The target is a DprA winged helix domain-containing protein from an Acidobacteriota bacterium, possibly just one domain of it: MPPEADVMRRPQANFDALLQRIRTDYVETPGLRLTLAQAQRLWDLDRNACLVVLAALVDDHFLRREPDGRYVRAESSAASGSVA

The starting binder is an antibody Fv, numbered sequentially along each chain: VH: QVQLLESGGKLVKPGGSLRLSCAASGFTFSSSPMIWIRQAPGKGLEWISYISSNGNIKIYADSLMGRFTISRDNAKNSLYLQMNSLRTEDTAVYYCARKFFGLDDNGNPLIYALHWGQGTLVTVSS VL: DIVMTQSPLSLPVTPGEPASISCRSSQSLLFTEDLIMFEWYLQKPGQSPQLLIYLASNRESGVPDRFSGSGSGTDFTLKISRVEAEDAGVYYCMQDFQTPYTFGGGTKVEIK

Co-folded model of the target and the binder:
Amino acid sequence: MPPEADVMRRPQANFDALLQRIRTDYVETPGLRLTLAQAQRLWDLDRNACLVVLAALVDDHFLRREPDGRYVRAESSAASGSVA
Amino acid sequence: QVQLLESGGKLVKPGGSLRLSCAASGFTFSSSPMIWIRQAPGKGLEWISYISSNGNIKIYADSLMGRFTISRDNAKNSLYLQMNSLRTEDTAVYYCARKFFGLDDNGNPLIYALHWGQGTLVTVSS
Amino acid sequence: DIVMTQSPLSLPVTPGEPASISCRSSQSLLFTEDLIMFEWYLQKPGQSPQLLIYLASNRESGVPDRFSGSGSGTDFTLKISRVEAEDAGVYYCMQDFQTPYTFGGGTKVEIK
């Protein structure tokens, strides 16, 4: 299935660019705390795409999910730039 | 197509050292966390180490933290496991693996550990 | 660490008959509202593990429809509706909800 293969099953370039954009937004806005719905609006993503990206960033220890459902920079990723 | 190829497994004596490699292709390696998993002969699967995409977070199974070191070279698409002070209990096939994150044709989440390499056998014996 | 408890440890099956394998996690594997971070793998003799089921209930591409996964939260089941000789091997459940990812102890399926 060479050229018209399903882009959704091969989102490598778009997915990686999106991850990088989201990482940059969190770095440039310290203290950013987003619910899923807020993240969807901020990045103009449908629900499933946003869930997958946030899950990937949590798995990478860049973000963590708080008990109230908000996504924030994980302390390990935020602390790497500030010495305590 | 995603490919993971482990290498470097061989026979070593107790107390010895060995470095395993995993060559990766078919995905953006620098964006993907990586893991090592092992399986002793006749035994189950054991997760042993994790490294984040940028290499800044490294996690080890508690019993192995002091003897093994995970690392990566994103410019070479390569994952490594440095094993020191090897014991006979470390005899196993060692696999590298990565988790996949994406969407299917219908826009539903597609999340799973995508690929296990072929494995490389480490034998620790006198 | 999340403990994955798999049963039975050994499962001899007559060809053509159904088989069922259970796995229980020590805590919920539900990520947010929709994602159950749970997989089933099959390891055939001499091979590396192969993905069968992801997100608890979805068959990987190329996996026959006689395989089905079910469950939510902490209790999961893999069913094979009619076992074939090629289904022999060791089945593992795995959680990837959080690091460290952990596996069940395995279920050896043998064709009688």

The site is mostly helical. Target F15, L51, V52, A55, A56 and V58 offer a nonpolar surface, bordered by D16, R47, D59, D60 and H61. Heavy-chain F101 and light-chain F31 rest on that surface, while heavy-chain K99 pairs with target D59 and light-chain D34 with target R47.

All structures and outcomes here are computed predictions, not laboratory measurements. Each round makes replacements in the baseline, the best design so far.

## Round 1

Is the variant with heavy-chain N56→D + I57→V + K58→T + light-chain T32→D going to bind worse? No, it is predicted to bind better, and becomes the baseline.

Light-chain D32 keeps threonine's contact with target L51, adding a salt bridge to R65 and a hydrogen bond to Y71. Heavy-chain V57 still meets target H61, while heavy-chain D56 grazes the target's tail and T58 has no steady partner. The binder shifts, and light-chain E33 loses target R47. The new charge pair plausibly helps, but it is not tested alone.

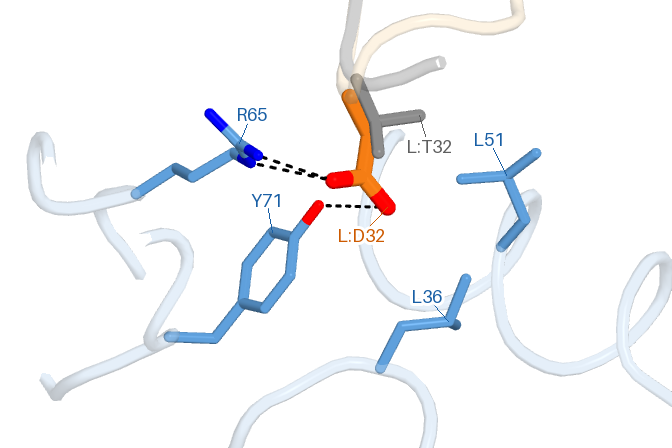
Light-chain T32→D beside target L51, R65 and Y71, with the old side chain gray, the new orange and the target blue. Only one of the repeated predictions is pictured each time, with dashes for its possible hydrogen bonds; only those that persist from model to model count as bonds in the text.

## Round 2

Does heavy-chain S53→L + G107→P make a weaker binder? Yes, a far weaker one in the prediction.

Leucine lies against target R23 and D60 but cannot make serine's side-chain hydrogen bonds to them. With proline, the backbone bond to target N48 disappears. Either loss could matter.

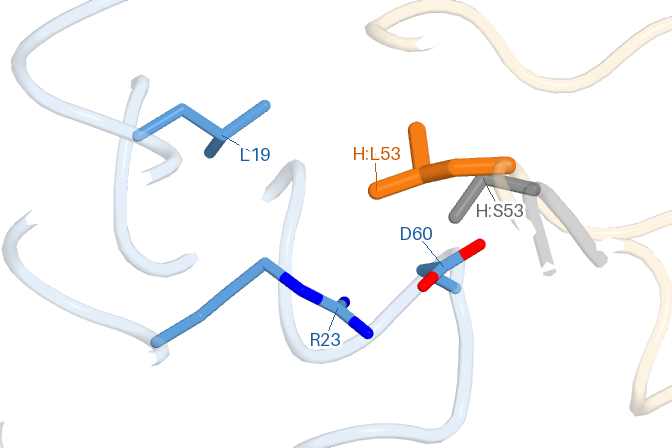
Heavy-chain S53→L near target L19, R23 and D60.

## Round 3

Would you expect heavy-chain P33→Q + K99→R + G107→A + light-chain D34→W to help engagement? No, it is predicted to hinder it.

Glutamine adds hydrogen bonds to target A56 and D59, while arginine and alanine preserve their predecessors' bonds. Tryptophan touches target R47 but gives up the salt bridge. That may be the cost, although the binder also moves.

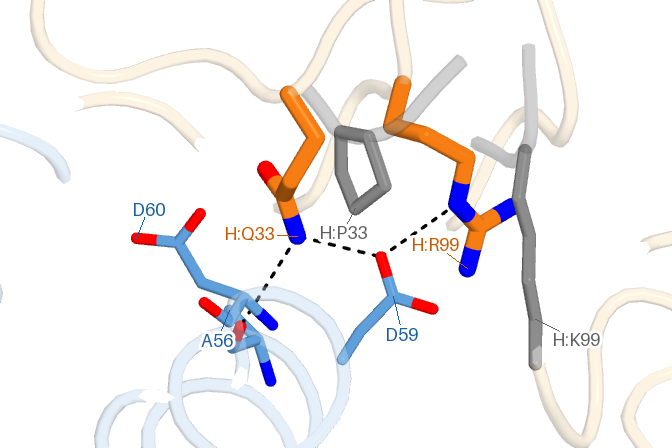
Heavy-chain P33→Q + K99→R near target A56, D59 and D60.

## Round 4

Will heavy-chain P33→I + F101→Y worsen binding? No, modelled binding is about equal, so the baseline stays.

Isoleucine reaches target D59 as well as D60. Tyrosine retains the ring's contacts and bonds to target D59 and, through its backbone, Q12. Extra contacts need not bring a gain.

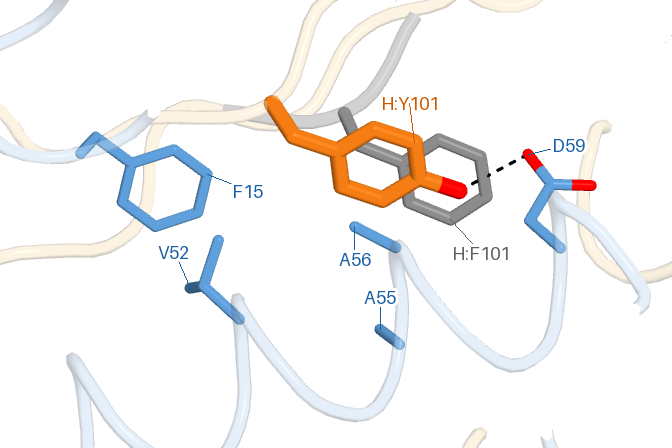
Heavy-chain F101→Y among target F15, V52, A55, A56 and D59.

## Round 5

Might heavy-chain N54→L + L103→I weaken the binder? It is predicted to be merely equivalent, and neither replacement is kept.

The new leucine only brushes target R23. Isoleucine covers the same target N48, A49 and V52 as before, as suits a conservative exchange.

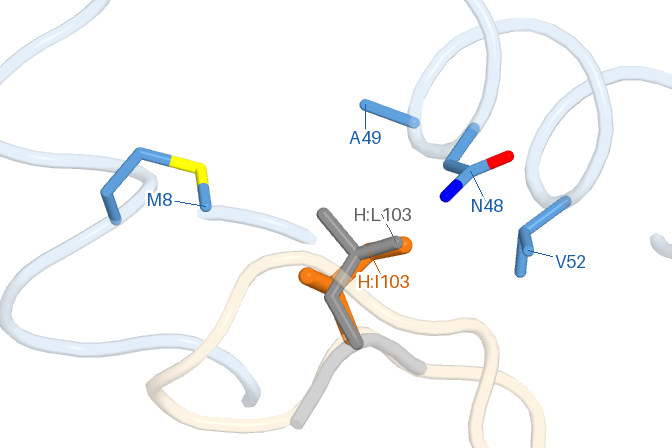
Heavy-chain L103→I beside target N48, A49 and V52.

## Round 6

Should heavy-chain Y50→R + G55→H help engagement? No, computed engagement seems unaffected, and the baseline stands.

Arginine trades tyrosine's contact with target H61 for salt bridges to D59 and D60, while histidine finds no partner. Heavy-chain T28 and S53 lose hydrogen bonding, which may offset the added attraction.

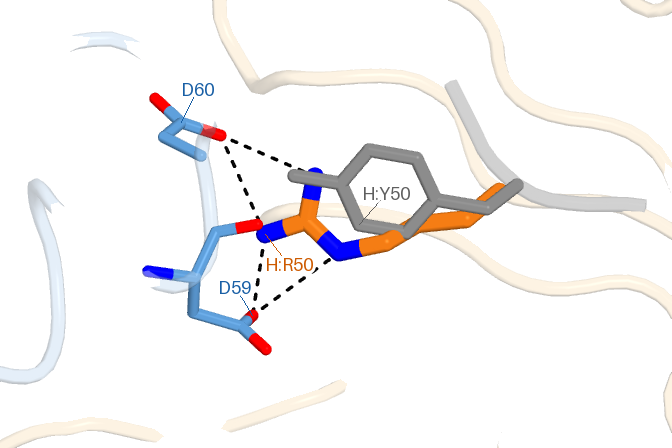
Heavy-chain Y50→R near target D59 and D60, with the old binder overlaid on the new pose.

## Round 7

Is light-chain D32→N + D34→H going to bind worse? Yes, worse by prediction.

Asparagine still hydrogen-bonds to target R65 and Y71, and histidine still touches L51, but the salt bridges to R65 and R47 vanish. This suggests that polarity cannot stand in for negative charge at one or both positions.

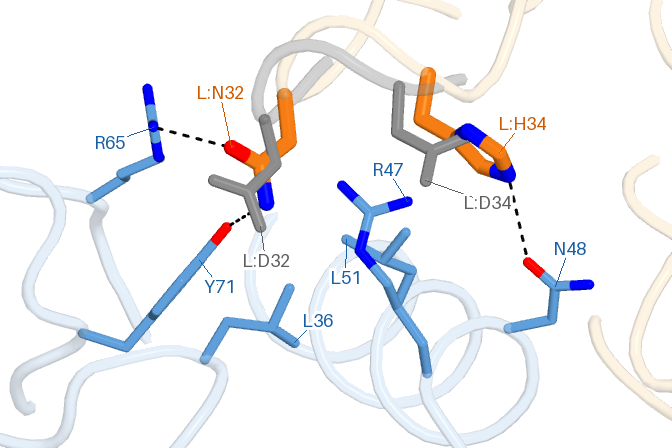
Light-chain D32→N + D34→H beside target R47, L51, R65 and Y71.

## Round 8

Can you tell whether heavy-chain S31→L + P33→I weakens the binder? It is predicted to be stronger, in fact, and becomes the baseline.

Where serine hardly reaches target D16, leucine lies along D16, L19 and Q20 on one helix face. Isoleucine spans target D59 and D60. The pose adjusts, bringing heavy-chain F101 to target L19 and heavy-chain D56 to target S77. Since the same isoleucine appears in round 4 without a gain, leucine is the likelier contributor, though they may cooperate.

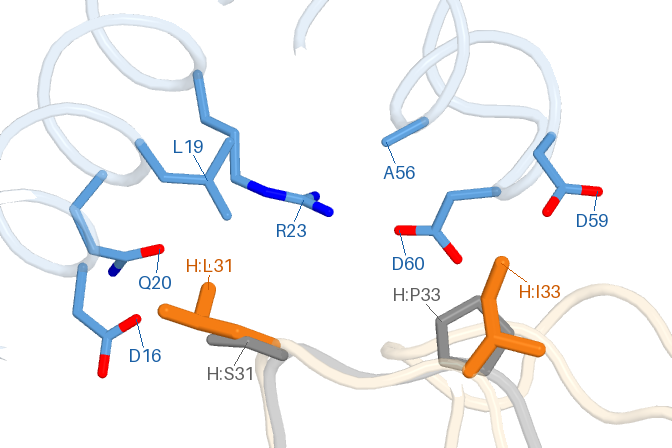
Heavy-chain S31→L + P33→I near target D16, L19, Q20, D59 and D60.

## Round 9

Would you expect heavy-chain L31→F + S52→G to help? No, modelled engagement suffers.

Phenylalanine keeps target D16 but loses L19 and Q20, perhaps because a flat ring fits this helix less well. Glycine, like serine, only skims target D60.

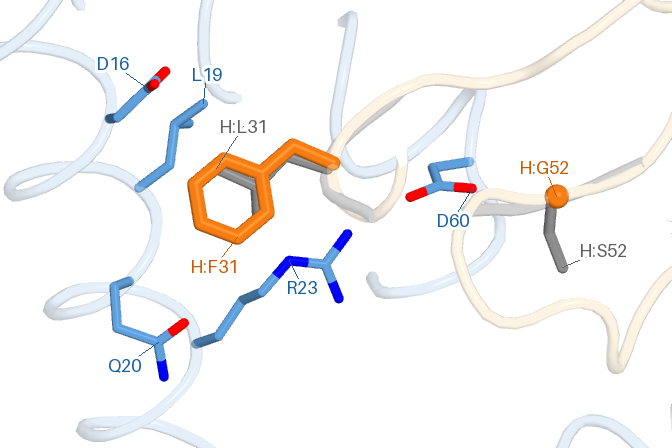
Heavy-chain L31→F + S52→G near target D16, L19, Q20 and D60.

## Round 10

Will heavy-chain I33→P + Y50→W + S52→V + L110→R bind worse? Yes, that is the prediction.

Proline loses target D59, and tryptophan forfeits tyrosine's hydrogen bonds to target H61 and the D59 backbone. Valine gains contact with target D60, while arginine holds nothing steadily. Added bulk apparently fails to repay the losses along this polar edge.

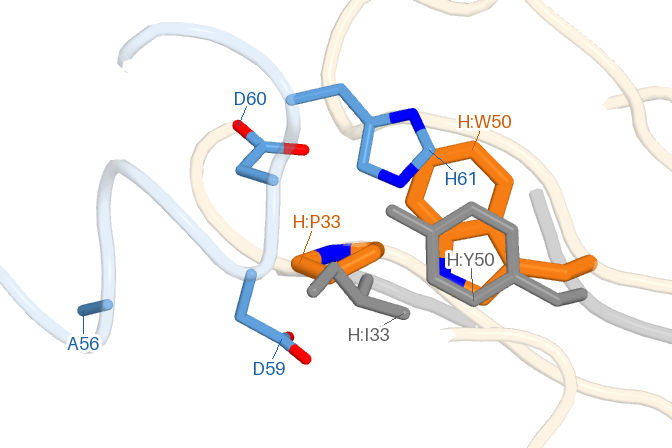
Heavy-chain Y50→W + I33→P beside target D59, D60 and H61.

## Round 11

Does heavy-chain V57→I + I59→L + light-chain D32→T + D34→Y make a weaker binder? Yes, it is computed to be weaker.

The heavy-chain replacements change little around target H61. Threonine loses the bond to target Y71 and the salt bridge to R65, while tyrosine offers R47 a hydrogen bond instead of a charge. Again, the missing acids are the likely explanation.

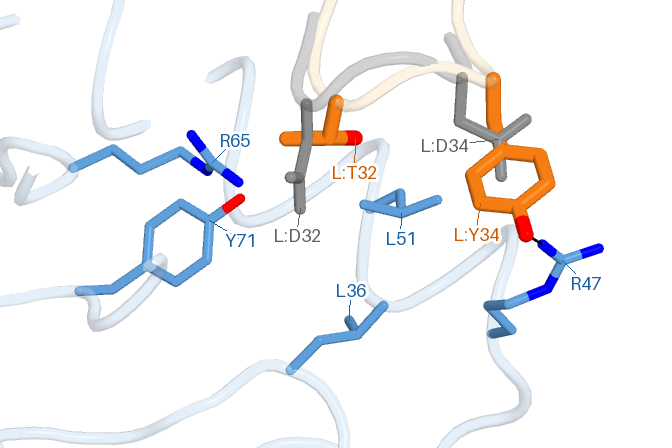
Light-chain D32→T + D34→Y near target R47, L51, R65 and Y71.

## Round 12

Should heavy-chain L31→V + T58→I + light-chain D34→Y + Y101→I aid engagement? No, it is expected to hinder it.

The shorter valine misses target L19, and heavy-chain I58 merely grazes target G81. The light chain loses its salt bridge to target R47 and its hydrogen bond to target D59. With losses so scattered, no single replacement can be blamed.

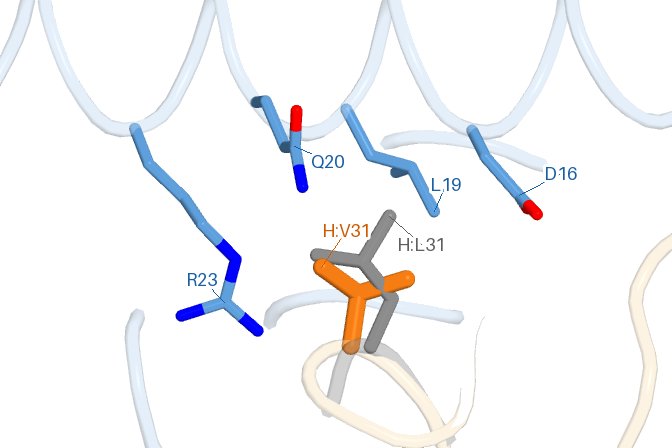
Heavy-chain L31→V beside target D16, L19 and Q20.

## Round 13

Is heavy-chain I33→S + V57→L + Y112→F + light-chain F31→H going to bind worse? Yes, predicted binding declines.

Light-chain F31 nestles among target L51, L54, A55, V58 and Y71, a patch the more polar histidine scarcely reaches. Serine loosens contact with target D59 and D60, and heavy-chain F112, lacking the hydroxyl, loses target A56 and D59. Leucine keeps target H61. The binder moves, and several losses probably contribute.

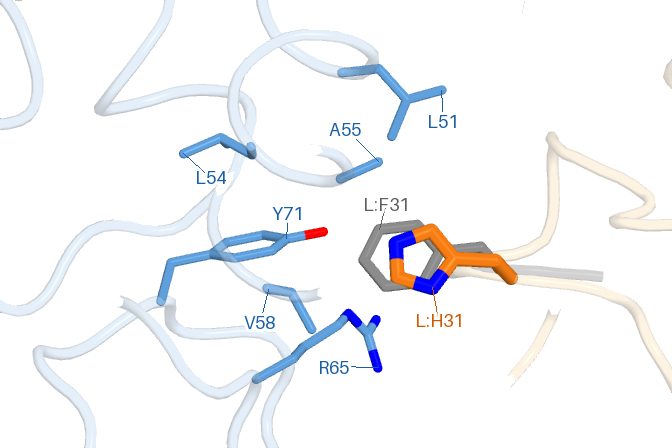
Light-chain F31→H among target L51, L54, A55, V58 and Y71.

## Round 14

Might light-chain D34→E + M37→V weaken binding? No, it is modelled as equivalent, leaving the baseline unchanged.

Glutamate preserves the salt bridge to target R47, suggesting that charge matters more than length here. Valine gives up methionine's contact with target A55 at no evident net cost.

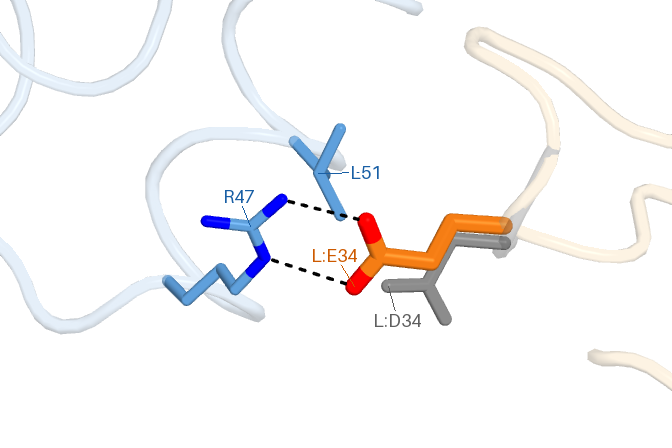
Light-chain D34→E beside target R47 and L51.

## Round 15

Would you expect heavy-chain I33→W + light-chain F31→M to help? No, it is predicted to hinder engagement greatly.

Methionine retains only a faint touch on target A55 from the ring's whole patch. Tryptophan adds target A56, but the binder shifts and heavy-chain S53 loses its bond to target R23. Both the vacated patch and the added bulk may contribute.

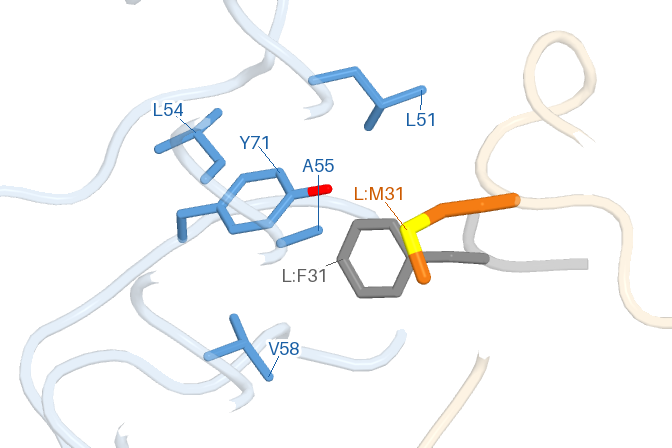
Light-chain F31→M near target L51, L54, A55, V58 and Y71.

## Round 16

Will light-chain F31→L + L55→Y bind worse? Yes, far worse in the prediction.

Of the ring's target partners, the new leucine keeps only L51, while tyrosine, like its predecessor, hardly meets target V52. Light-chain D32 gains target R47 but loses its bond to Y71, and heavy-chain K99 loses its salt bridge. Being hydrophobic seems insufficient at light-chain position 31 without the ring's breadth.

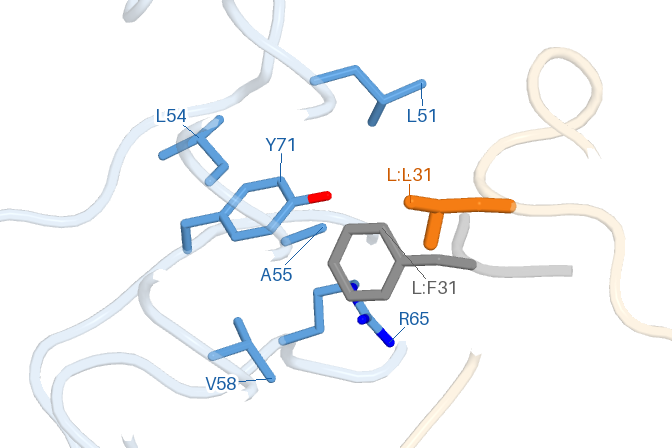
Light-chain F31→L beside target L51, L54, A55, V58 and Y71.

## What the target wants

The best design comes from round 8 and carries heavy-chain S31→L + P33→I + N56→D + I57→V + K58→T + light-chain T32→D: VH: QVQLLESGGKLVKPGGSLRLSCAASGFTFSLSIMIWIRQAPGKGLEWISYISSNGDVTIYADSLMGRFTISRDNAKNSLYLQMNSLRTEDTAVYYCARKFFGLDDNGNPLIYALHWGQGTLVTVSS VL: DIVMTQSPLSLPVTPGEPASISCRSSQSLLFDEDLIMFEWYLQKPGQSPQLLIYLASNRESGVPDRFSGSGSGTDFTLKISRVEAEDAGVYYCMQDFQTPYTFGGGTKVEIK

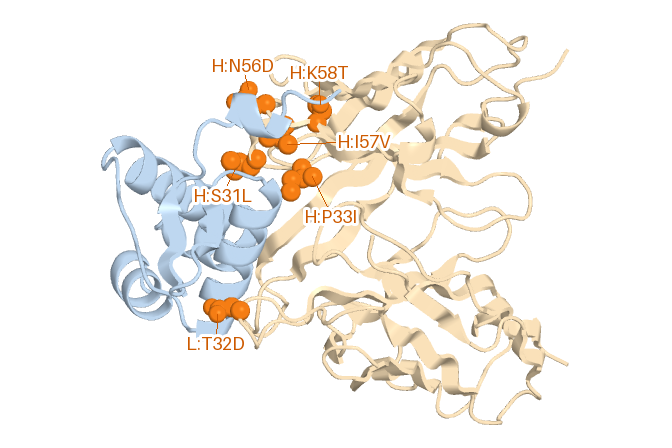
The final complex, with the target pale blue, the binder pale orange and side chains changed from the start as orange spheres.

The predictions favor aromatic rings on the target's nonpolar surface: light-chain F31 against target L51, L54, A55, V58 and Y71, and heavy-chain F101 against target F15, L19, V52, V53 and A56. Tyrosine also seems tolerated at that heavy-chain position. They favor leucine at heavy-chain 31, reaching target L19, with isoleucine at heavy-chain 33.

Around the rim, they favor acids at light-chain 32 and 34, facing target R65 and R47. Target D59 and D60 are served by a positive charge at heavy-chain 99 and by hydroxyl-bearing heavy-chain Y50, S53 and Y112 and light-chain Y101.

Designs fare worse when they remove those acids, replace light-chain F31, put valine or phenylalanine at heavy-chain 31, or trade hydrogen-bonding side chains for nonpolar bulk. Because the replacements always come in groups, each preference remains an inference.